Student: The target is protein D, the head decoration protein of bacteriophage lambda. Its sequence is: MANGYFTPFVEGIIAGEIDLDTASIKVALVRGYTFSAAHKFVSDVTGAGGTINGTSAALANKTVTGGVFDADDTTVSATASAVNHGLLLFQASAVTGGADVAASAQRLIAWYDTGTGLPIQPGTGTVSITWPASNPKILKVG

The starting design is this minibinder: SYEYVYEENGFTVSLTIDRDEDGRRTLTIIIARLENGNQKLWVGMYDLNESKEELIASVEANFREEDDRIPVDFDEIRAIIEAQ

Structure prediction before any mutation:
Amino acid sequence: MANGYFTPFVEGIIAGEIDLDTASIKVALVRGYTFSAAHKFVSDVTGAGGTINGTSAALANKTVTGGVFDADDTTVSATASAVNHGLLLFQASAVTGGADVAASAQRLIAWYDTGTGLPIQPGTGTVSITWPASNPKILKVG
Amino acid sequence: SYEYVYEENGFTVSLTIDRDEDGRRTLTIIIARLENGNQKLWVGMYDLNESKEELIASVEANFREEDDRIPVDFDEIRAIIEAQ
């Protein structure tokens, strides 16, 4: 079990392949995935046997200031009968924004699966995700 | 990785410390409660390679603001960080 950034995420920022405040950024609920820091695309998650049980809308009011990424809080609706093992933060669109691209082109950012309060088996409910109000907010690079 | 879990005011607080091959450490704080069938999650990730003073200040700032979405006292979190 692990929480962390995917290694290709940092590479993607440096190479201009990920743009947190321009691209569409989303959170997914995932079951049956074992974290591999080497994974790069959402298709790697599903190809490794992960099931995406729900995906948020694109995060709203995104900012990047001083290496700190922030956005509004969000929600995810999950399939009621599934245990969700983790949260996946990912770039859903091309780096320039716009509509979602194929899972083979959606870049992975962060994975969270460790916490005794997580994962939970949602009944029919919604998962509400609150980001910290102060730095590092969603994440800080640097 | 190390995990610290406790409950406060009906919330489950989880602190997880992960280490990569280079010895860099990340602290993840997840604060969760089930409300009327909906899971509420507060999710923060911090760099433990900062000095303890800077890390504690960064984490504490989230609990000094008037944000009723996080009704958990910073004291236990500080103690866990200081023990690292």

Where does it sit?

Tutor: Its fourth strand pairs with the target strand running from Thr126 to Thr130, while other parts meet the target's N-terminus and nearby loops. All structures and outcomes here are model predictions, untested by experiment.

Student: Binder Leu41 packs against target Leu87 and Val127, and binder Asn62 against target Pro132 and Ser134. Does changing leucine 41 to tyrosine and asparagine 62 to serine make the binder stick better?

Tutor: No, predicted binding is far worse, with no reliable pose. Tyrosine may crowd its hydrophobic site, or serine may be too short. Either substitution could be responsible.

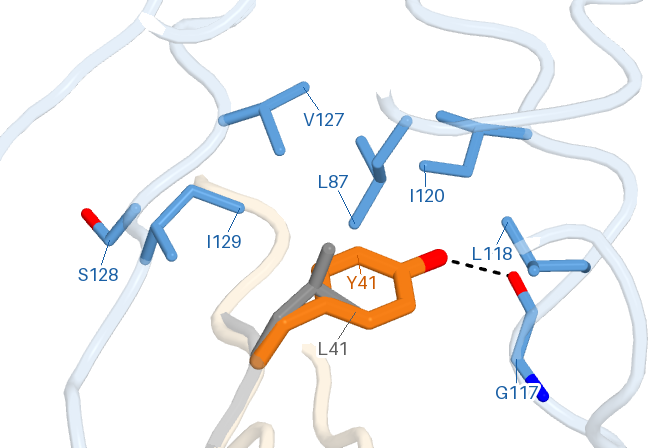
Leucine 41 to tyrosine near target Leu87 and Val127, with the old side chain gray, the new orange and the target blue. Here and below, any dashes link polar atoms that lie close in one sampled model; only those that persist from model to model count as bonds in the text.

Student: Binder Val5 and Thr16 rest on target Thr116 and Thr114, respectively. With valine 5 to threonine and threonine 16 to valine, does the design retain, exceed or fall short of the parent's binding?

Tutor: It is predicted to fall short. Val16 still meets target Thr114, but Thr5 has no lasting contact, and binder Gln39 loses a backbone hydrogen bond to target Thr126. The sheet may shift, though the blame cannot be divided.

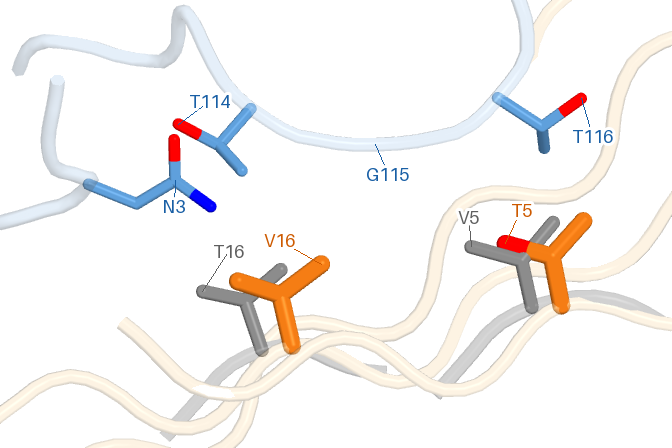
Threonine 16 to valine and valine 5 to threonine, near target Thr114 and Thr116.

Student: Binder Glu50, in a loop, only grazes target Lys140. Is glutamate 50 to leucine a stronger or weaker binder?

Tutor: Much weaker, by prediction, and no dependable pose emerges. Losing a negative charge near lysine may matter, though so faint a contact hardly explains the drop.

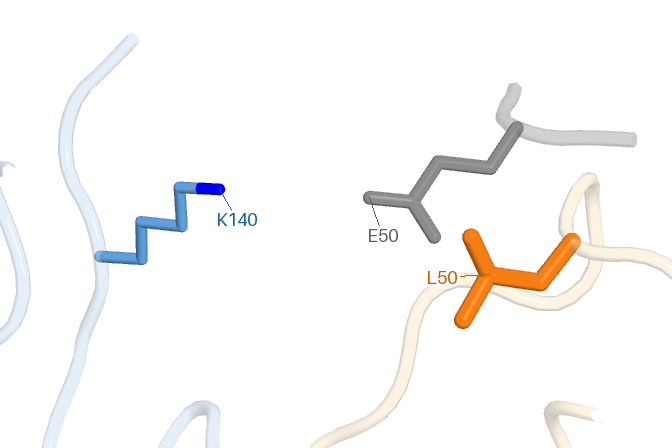
Glutamate 50 to leucine, beside target Lys140.

Student: Binder Tyr46, on the fourth strand, lies against target Pro136. After tyrosine 46 to methionine, does it bind more or less avidly?

Tutor: Far less avidly, the model suggests, with no trustworthy placement. Aromatic rings stack well on proline, and a flexible chain probably cannot replace that flat face.

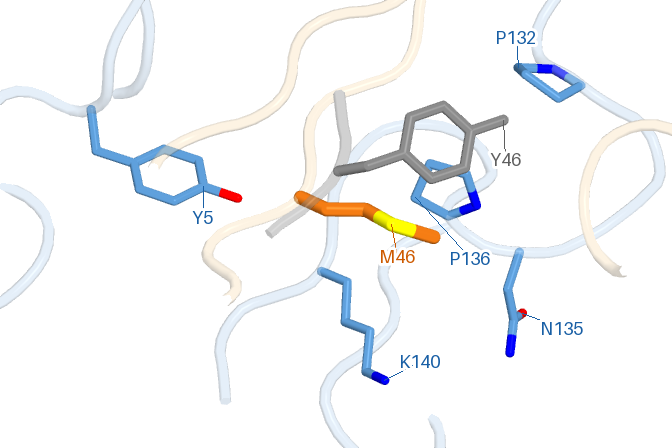
Tyrosine 46 to methionine, near target Pro132 and Pro136.

Student: Binder Leu41 and Val43 both bond to the target strand's backbone, and Val43 also touches target Tyr112. Do leucine 41 to glycine and valine 43 to proline improve binding?

Tutor: No, computed binding is far worse, and the pose is uncertain. Glycine removes a hydrophobic side chain, and proline lacks the amide hydrogen used in strand pairing. Either could undo the interface.

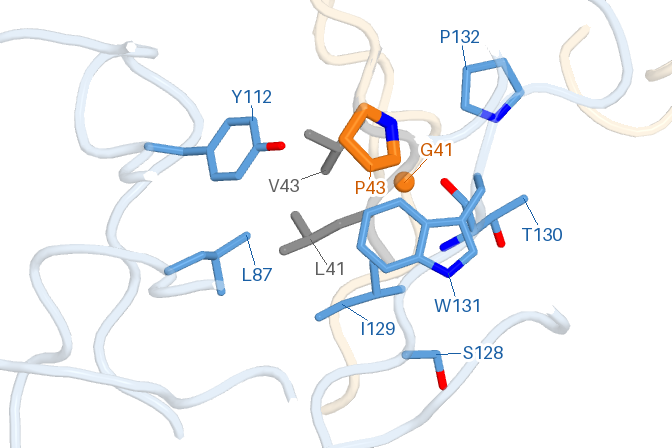
Leucine 41 to glycine and valine 43 to proline, overlaid on the parent's pose near target Leu87, Tyr112 and Thr130.

Student: Binder Trp42 covers target Thr130 and Pro132. How does tryptophan 42 to leucine compare with the parent?

Tutor: It falls short in predicted binding. Leucine reaches both residues and target Trp131, but binder Ile30 loses target Leu118. The broad indole ring may support the interface better than a smaller group.

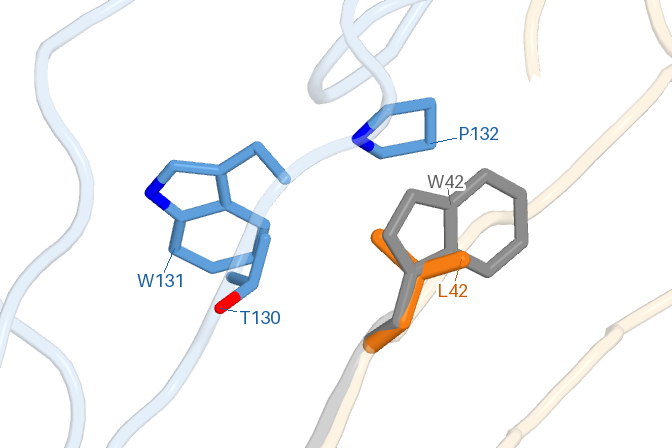
Tryptophan 42 to leucine, against target Thr130, Trp131 and Pro132.

Student: Back at binder Tyr46, on target Pro136, is tyrosine 46 to threonine stronger or weaker?

Tutor: Much weaker in the model, with no convincing pose. Threonine has a hydroxyl and suits strands, so, taken with methionine, this points to the ring as what counts.

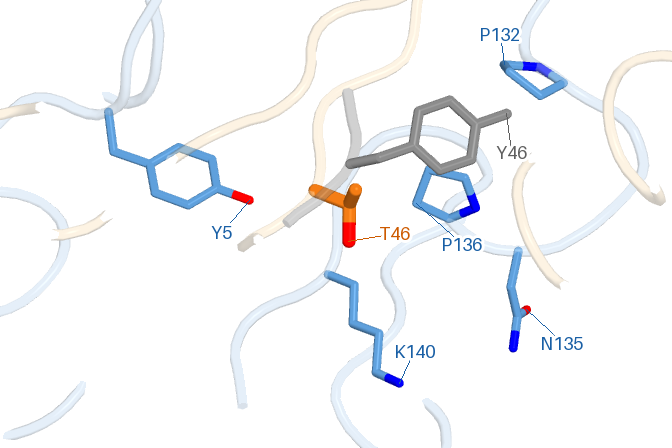
Tyrosine 46 to threonine, near target Asn135 and Pro136.

Student: Binder Tyr4, on the first strand, makes no regular target contact. After tyrosine 4 to arginine, is binding more or less avid?

Tutor: More avid, the prediction says, so this becomes the parent. Arg4 makes no regular contact either, but binder Thr16 and Asp18 gain hydrogen bonds to target Asn3. The effect is presumably indirect.

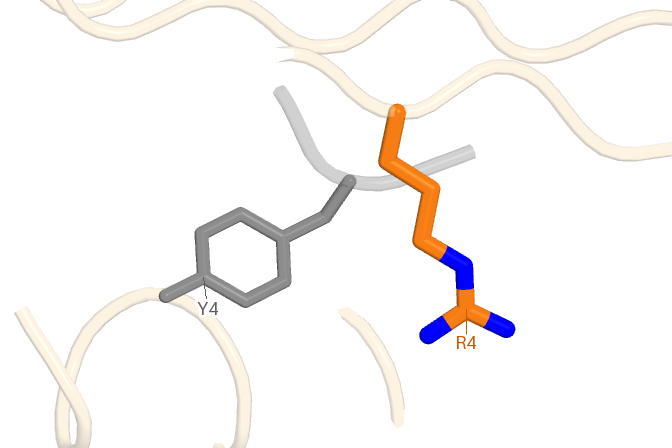
Tyrosine 4 to arginine, with no target residue close enough to draw.

Student: Binder Thr16 now hydrogen-bonds to target Asn3, while binder Leu34 has no stable target contact. Do threonine 16 to alanine and leucine 34 to lysine help it stick?

Tutor: Yes, predicted binding improves, and both join Arg4 in the parent. Ala16 just brushes target Asn3, and Lys34 target Gln121. Elsewhere, binder Ile30 gains packing on target Tyr112, binder Gly37 a backbone bond to target Gly125, and binder Glu50 a salt bridge to target Lys140. The binder may seat better overall, but neither substitution can be credited alone.

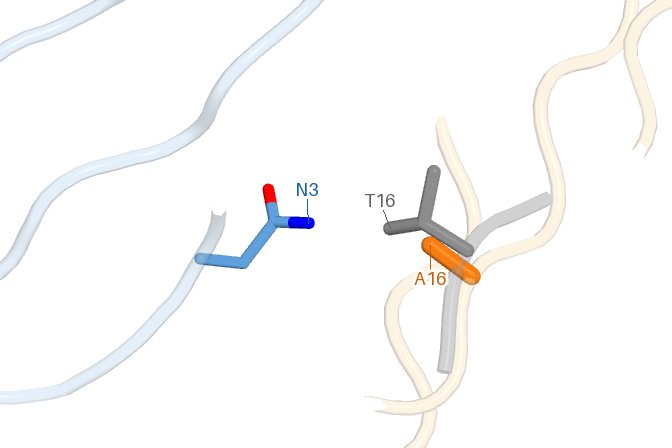
Threonine 16 to alanine, near target Asn3.

Student: In this parent, binder Trp42 rests on target Thr130. Does tryptophan 42 to phenylalanine retain, exceed or fall short of its binding?

Tutor: The model has it falling short. Phenylalanine sits on target Pro132 instead, and binder Ile30 loses target Tyr112. As with leucine, a smaller side chain seems to unsettle neighboring packing.

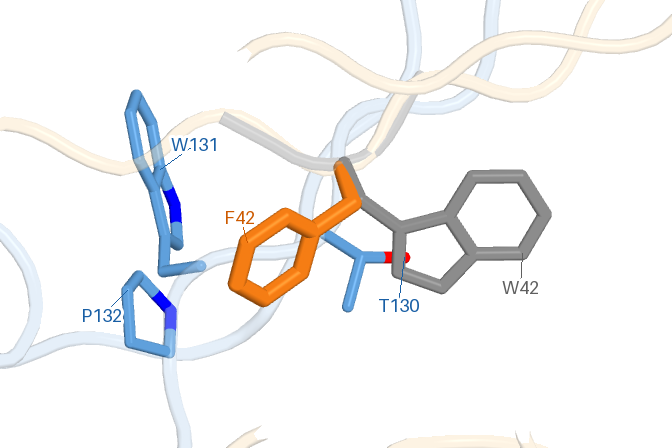
Tryptophan 42 to phenylalanine, beside target Thr130 and Pro132.

Student: Binder Gly37, in the loop before the fourth strand, bonds to the backbone of target Gly125. Is glycine 37 to alanine stronger or weaker?

Tutor: It is expected to be much weaker. That bond disappears, as does the salt bridge from binder Glu50 to target Lys140. The turn may need a backbone shape that glycine adopts most easily.

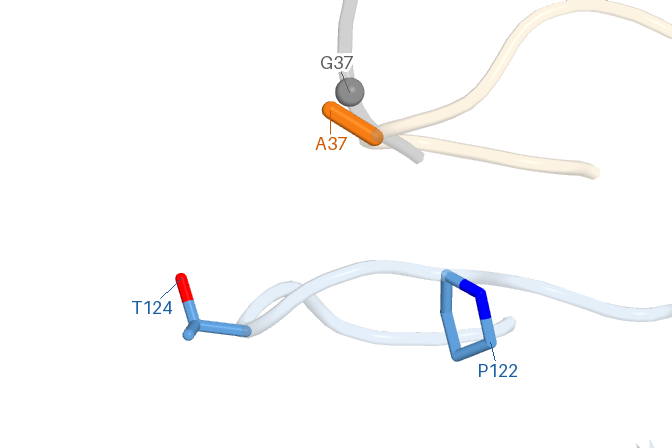
Glycine 37 to alanine, near target Pro122 and Thr124.

Student: Binder Ser58, in a helix, hydrogen-bonds to the backbone of target Asn135. Does serine 58 to glutamine bind more or less avidly?

Tutor: Apparently neither; computed binding looks unchanged, and the parent stays. Glutamine lies against target Asn135, perhaps making up for the lost bond.

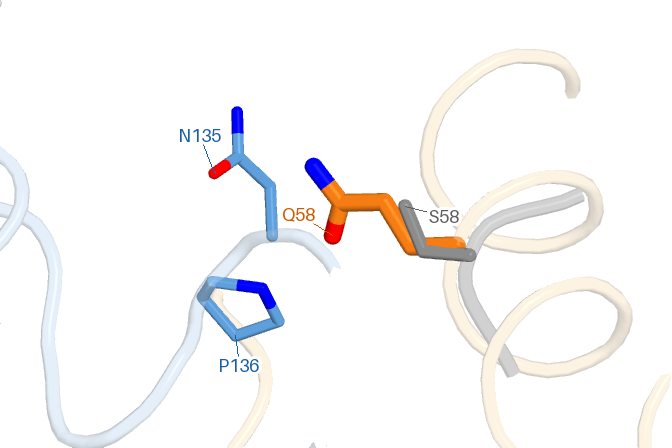
Serine 58 to glutamine, beside target Asn135 and Pro136.

Student: Binder Ala16 only skims target Asn3, and binder Gly44 skims target Pro132. Do alanine 16 to arginine and glycine 44 to tyrosine improve binding?

Tutor: No, they make predicted binding worse. Arg16 reaches target Met1 and forms a salt bridge with target Asp113, and Tyr44 meets target Pro132. Yet binder Val43 loses target Trp131. Added bulk at either position may disturb the fit despite the new contacts.

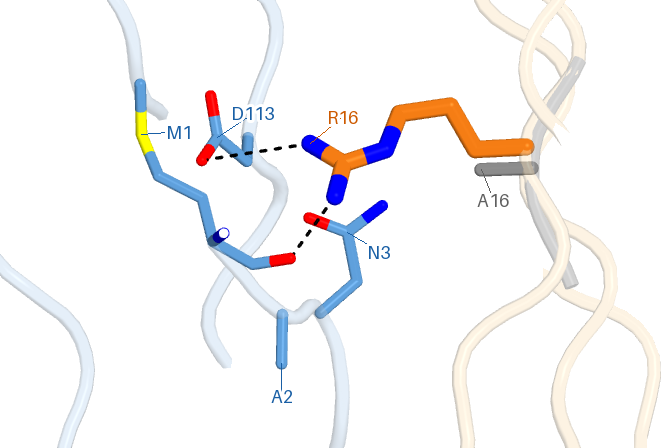
Alanine 16 to arginine, near target Met1, Asn3 and Asp113.

Student: Returning to binder Gly37 and its bond to target Gly125, where does glycine 37 to valine stand against the parent?

Tutor: Its modelled binding falls short. Valine keeps the bond and adds packing there, but binder Asp18 and Met45 stop packing against target Asn3. A strained turn might shift distant contacts.

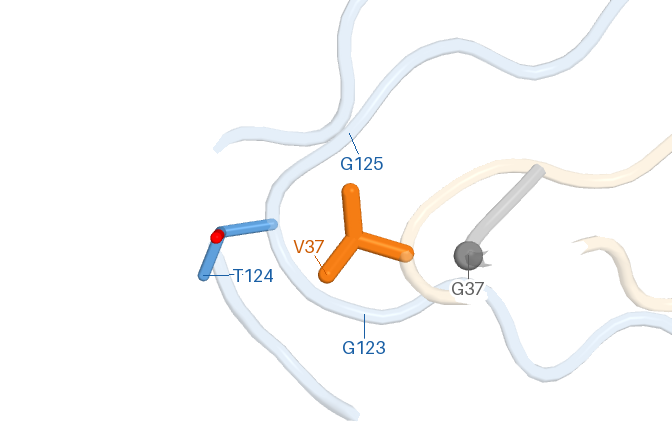
Glycine 37 to valine, near target Thr124 and Gly125.

Student: And at that same contact, is glycine 37 to serine stronger or weaker?

Tutor: Weaker, by prediction. The bond survives, but binder Ile30 loses target Tyr112 and Thr114. All these replacements fit a preference for glycine's flexibility, though the contacts don't establish why alanine fares worst.

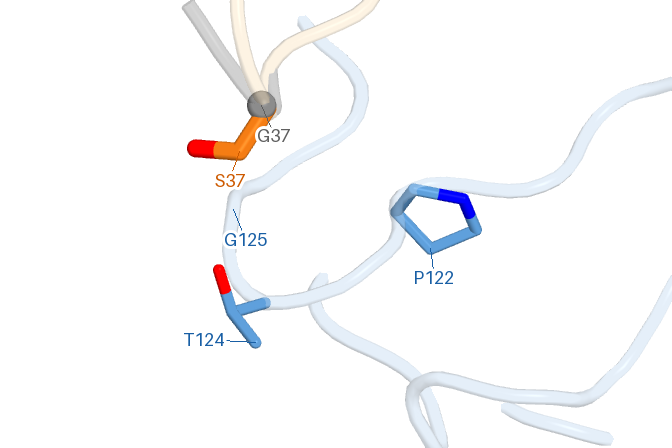
Glycine 37 to serine, near target Pro122, Thr124 and Gly125.

Student: Binder Asn38 and Ser58 hydrogen-bond to the backbone at target Thr126 and Asn135, respectively. After asparagine 38 to aspartate with serine 58 to glutamine, is binding more or less avid?

Tutor: Neither, as far as the model shows, so the pair is not kept. Asp38 preserves its bond, and Gln58 lies on target Asn135 and Pro136. Both positions seem tolerant of these polar alternatives.

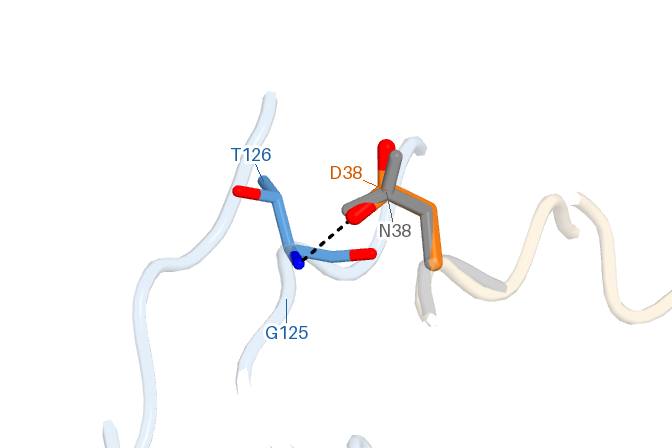
Asparagine 38 to aspartate, beside target Gly125 and Thr126.

Student: Does asparagine 38 to aspartate alone, at that bond to target Thr126, make it stick better?

Tutor: No, predicted binding stays roughly where it is. The similarly shaped aspartate keeps the bond, and its charge seems to matter little.

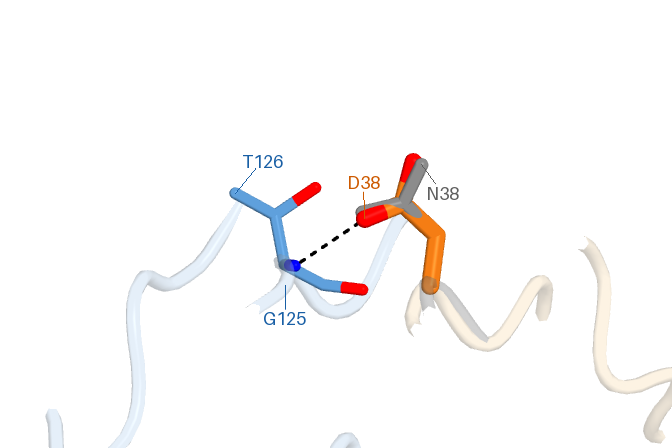
Asparagine 38 to aspartate alone, near target Gly125 and Thr126.

Student: Binder Arg19, on the second strand, has no persistent target contact. Does arginine 19 to glutamate retain, exceed or fall short of the parent's binding?

Tutor: It retains it in the prediction, and the parent stands. Glutamate also stays clear of the target, which probably explains why reversing the charge does so little.

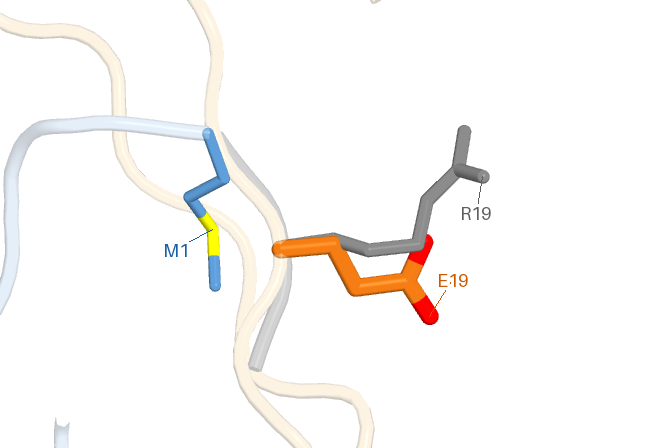
Arginine 19 to glutamate, with target Met1 nearby.

Student: Binder Asn62, in the helix, touches target Pro132 and Ser134 and hydrogen-bonds to the backbone of target Ala133, Ser134 and Asn135. Is asparagine 62 to isoleucine stronger or weaker?

Tutor: Weaker, the model predicts. Only the packing on target Pro132 remains. Isoleucine's side chain cannot hydrogen-bond, which likely leaves that loop less well held.

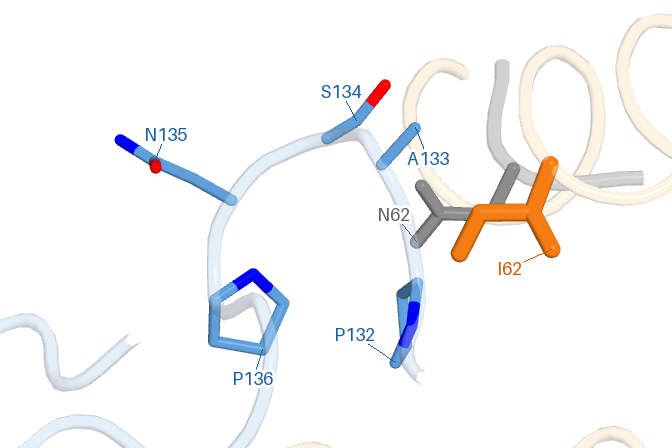
Asparagine 62 to isoleucine, beside the target loop from Pro132 to Pro136.

Student: Which design is best overall?

Tutor: The one carrying tyrosine 4 to arginine, threonine 16 to alanine and leucine 34 to lysine, predicted to bind far better than the start. Its sequence is: SYERVYEENGFTVSLAIDRDEDGRRTLTIIIARKENGNQKLWVGMYDLNESKEELIASVEANFREEDDRIPVDFDEIRAIIEAQ

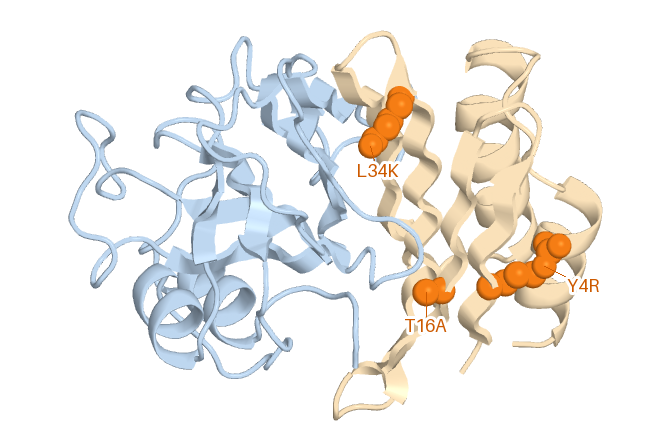
The whole final complex, with the target pale blue, the binder pale orange and the substituted side chains as orange spheres.

Student: What does this target want from a binder?

Tutor: The predictions favor a strand that pairs through binder Gln39, Leu41 and Val43 with target Thr126, Ser128 and Thr130, entered through a glycine at 37. Hydrophobic side chains line it: binder Leu41 on target Leu87, Ile120 and Val127, and binder Val43 and Met45 on target Tyr112, joined by binder Ile30. That part rests mainly on contacts, since 41 and 43 change only in paired substitutions.

Single substitutions favor tryptophan at binder 42 over target Thr130, tyrosine at 46 on target Pro136, glutamate at 50 near target Lys140, and asparagine at 62 for the target loop's backbone. Arginine at 4 seems to help indirectly, while 19, 38 and 58 tolerate the polar alternatives tried.

The predictions argue against any side chain at binder 37, smaller residues at 42 or 46, and hydrophobic replacements at 50 or 62. Less certainly, they discourage proline in the pairing strand and added bulk at 16 and 44 together.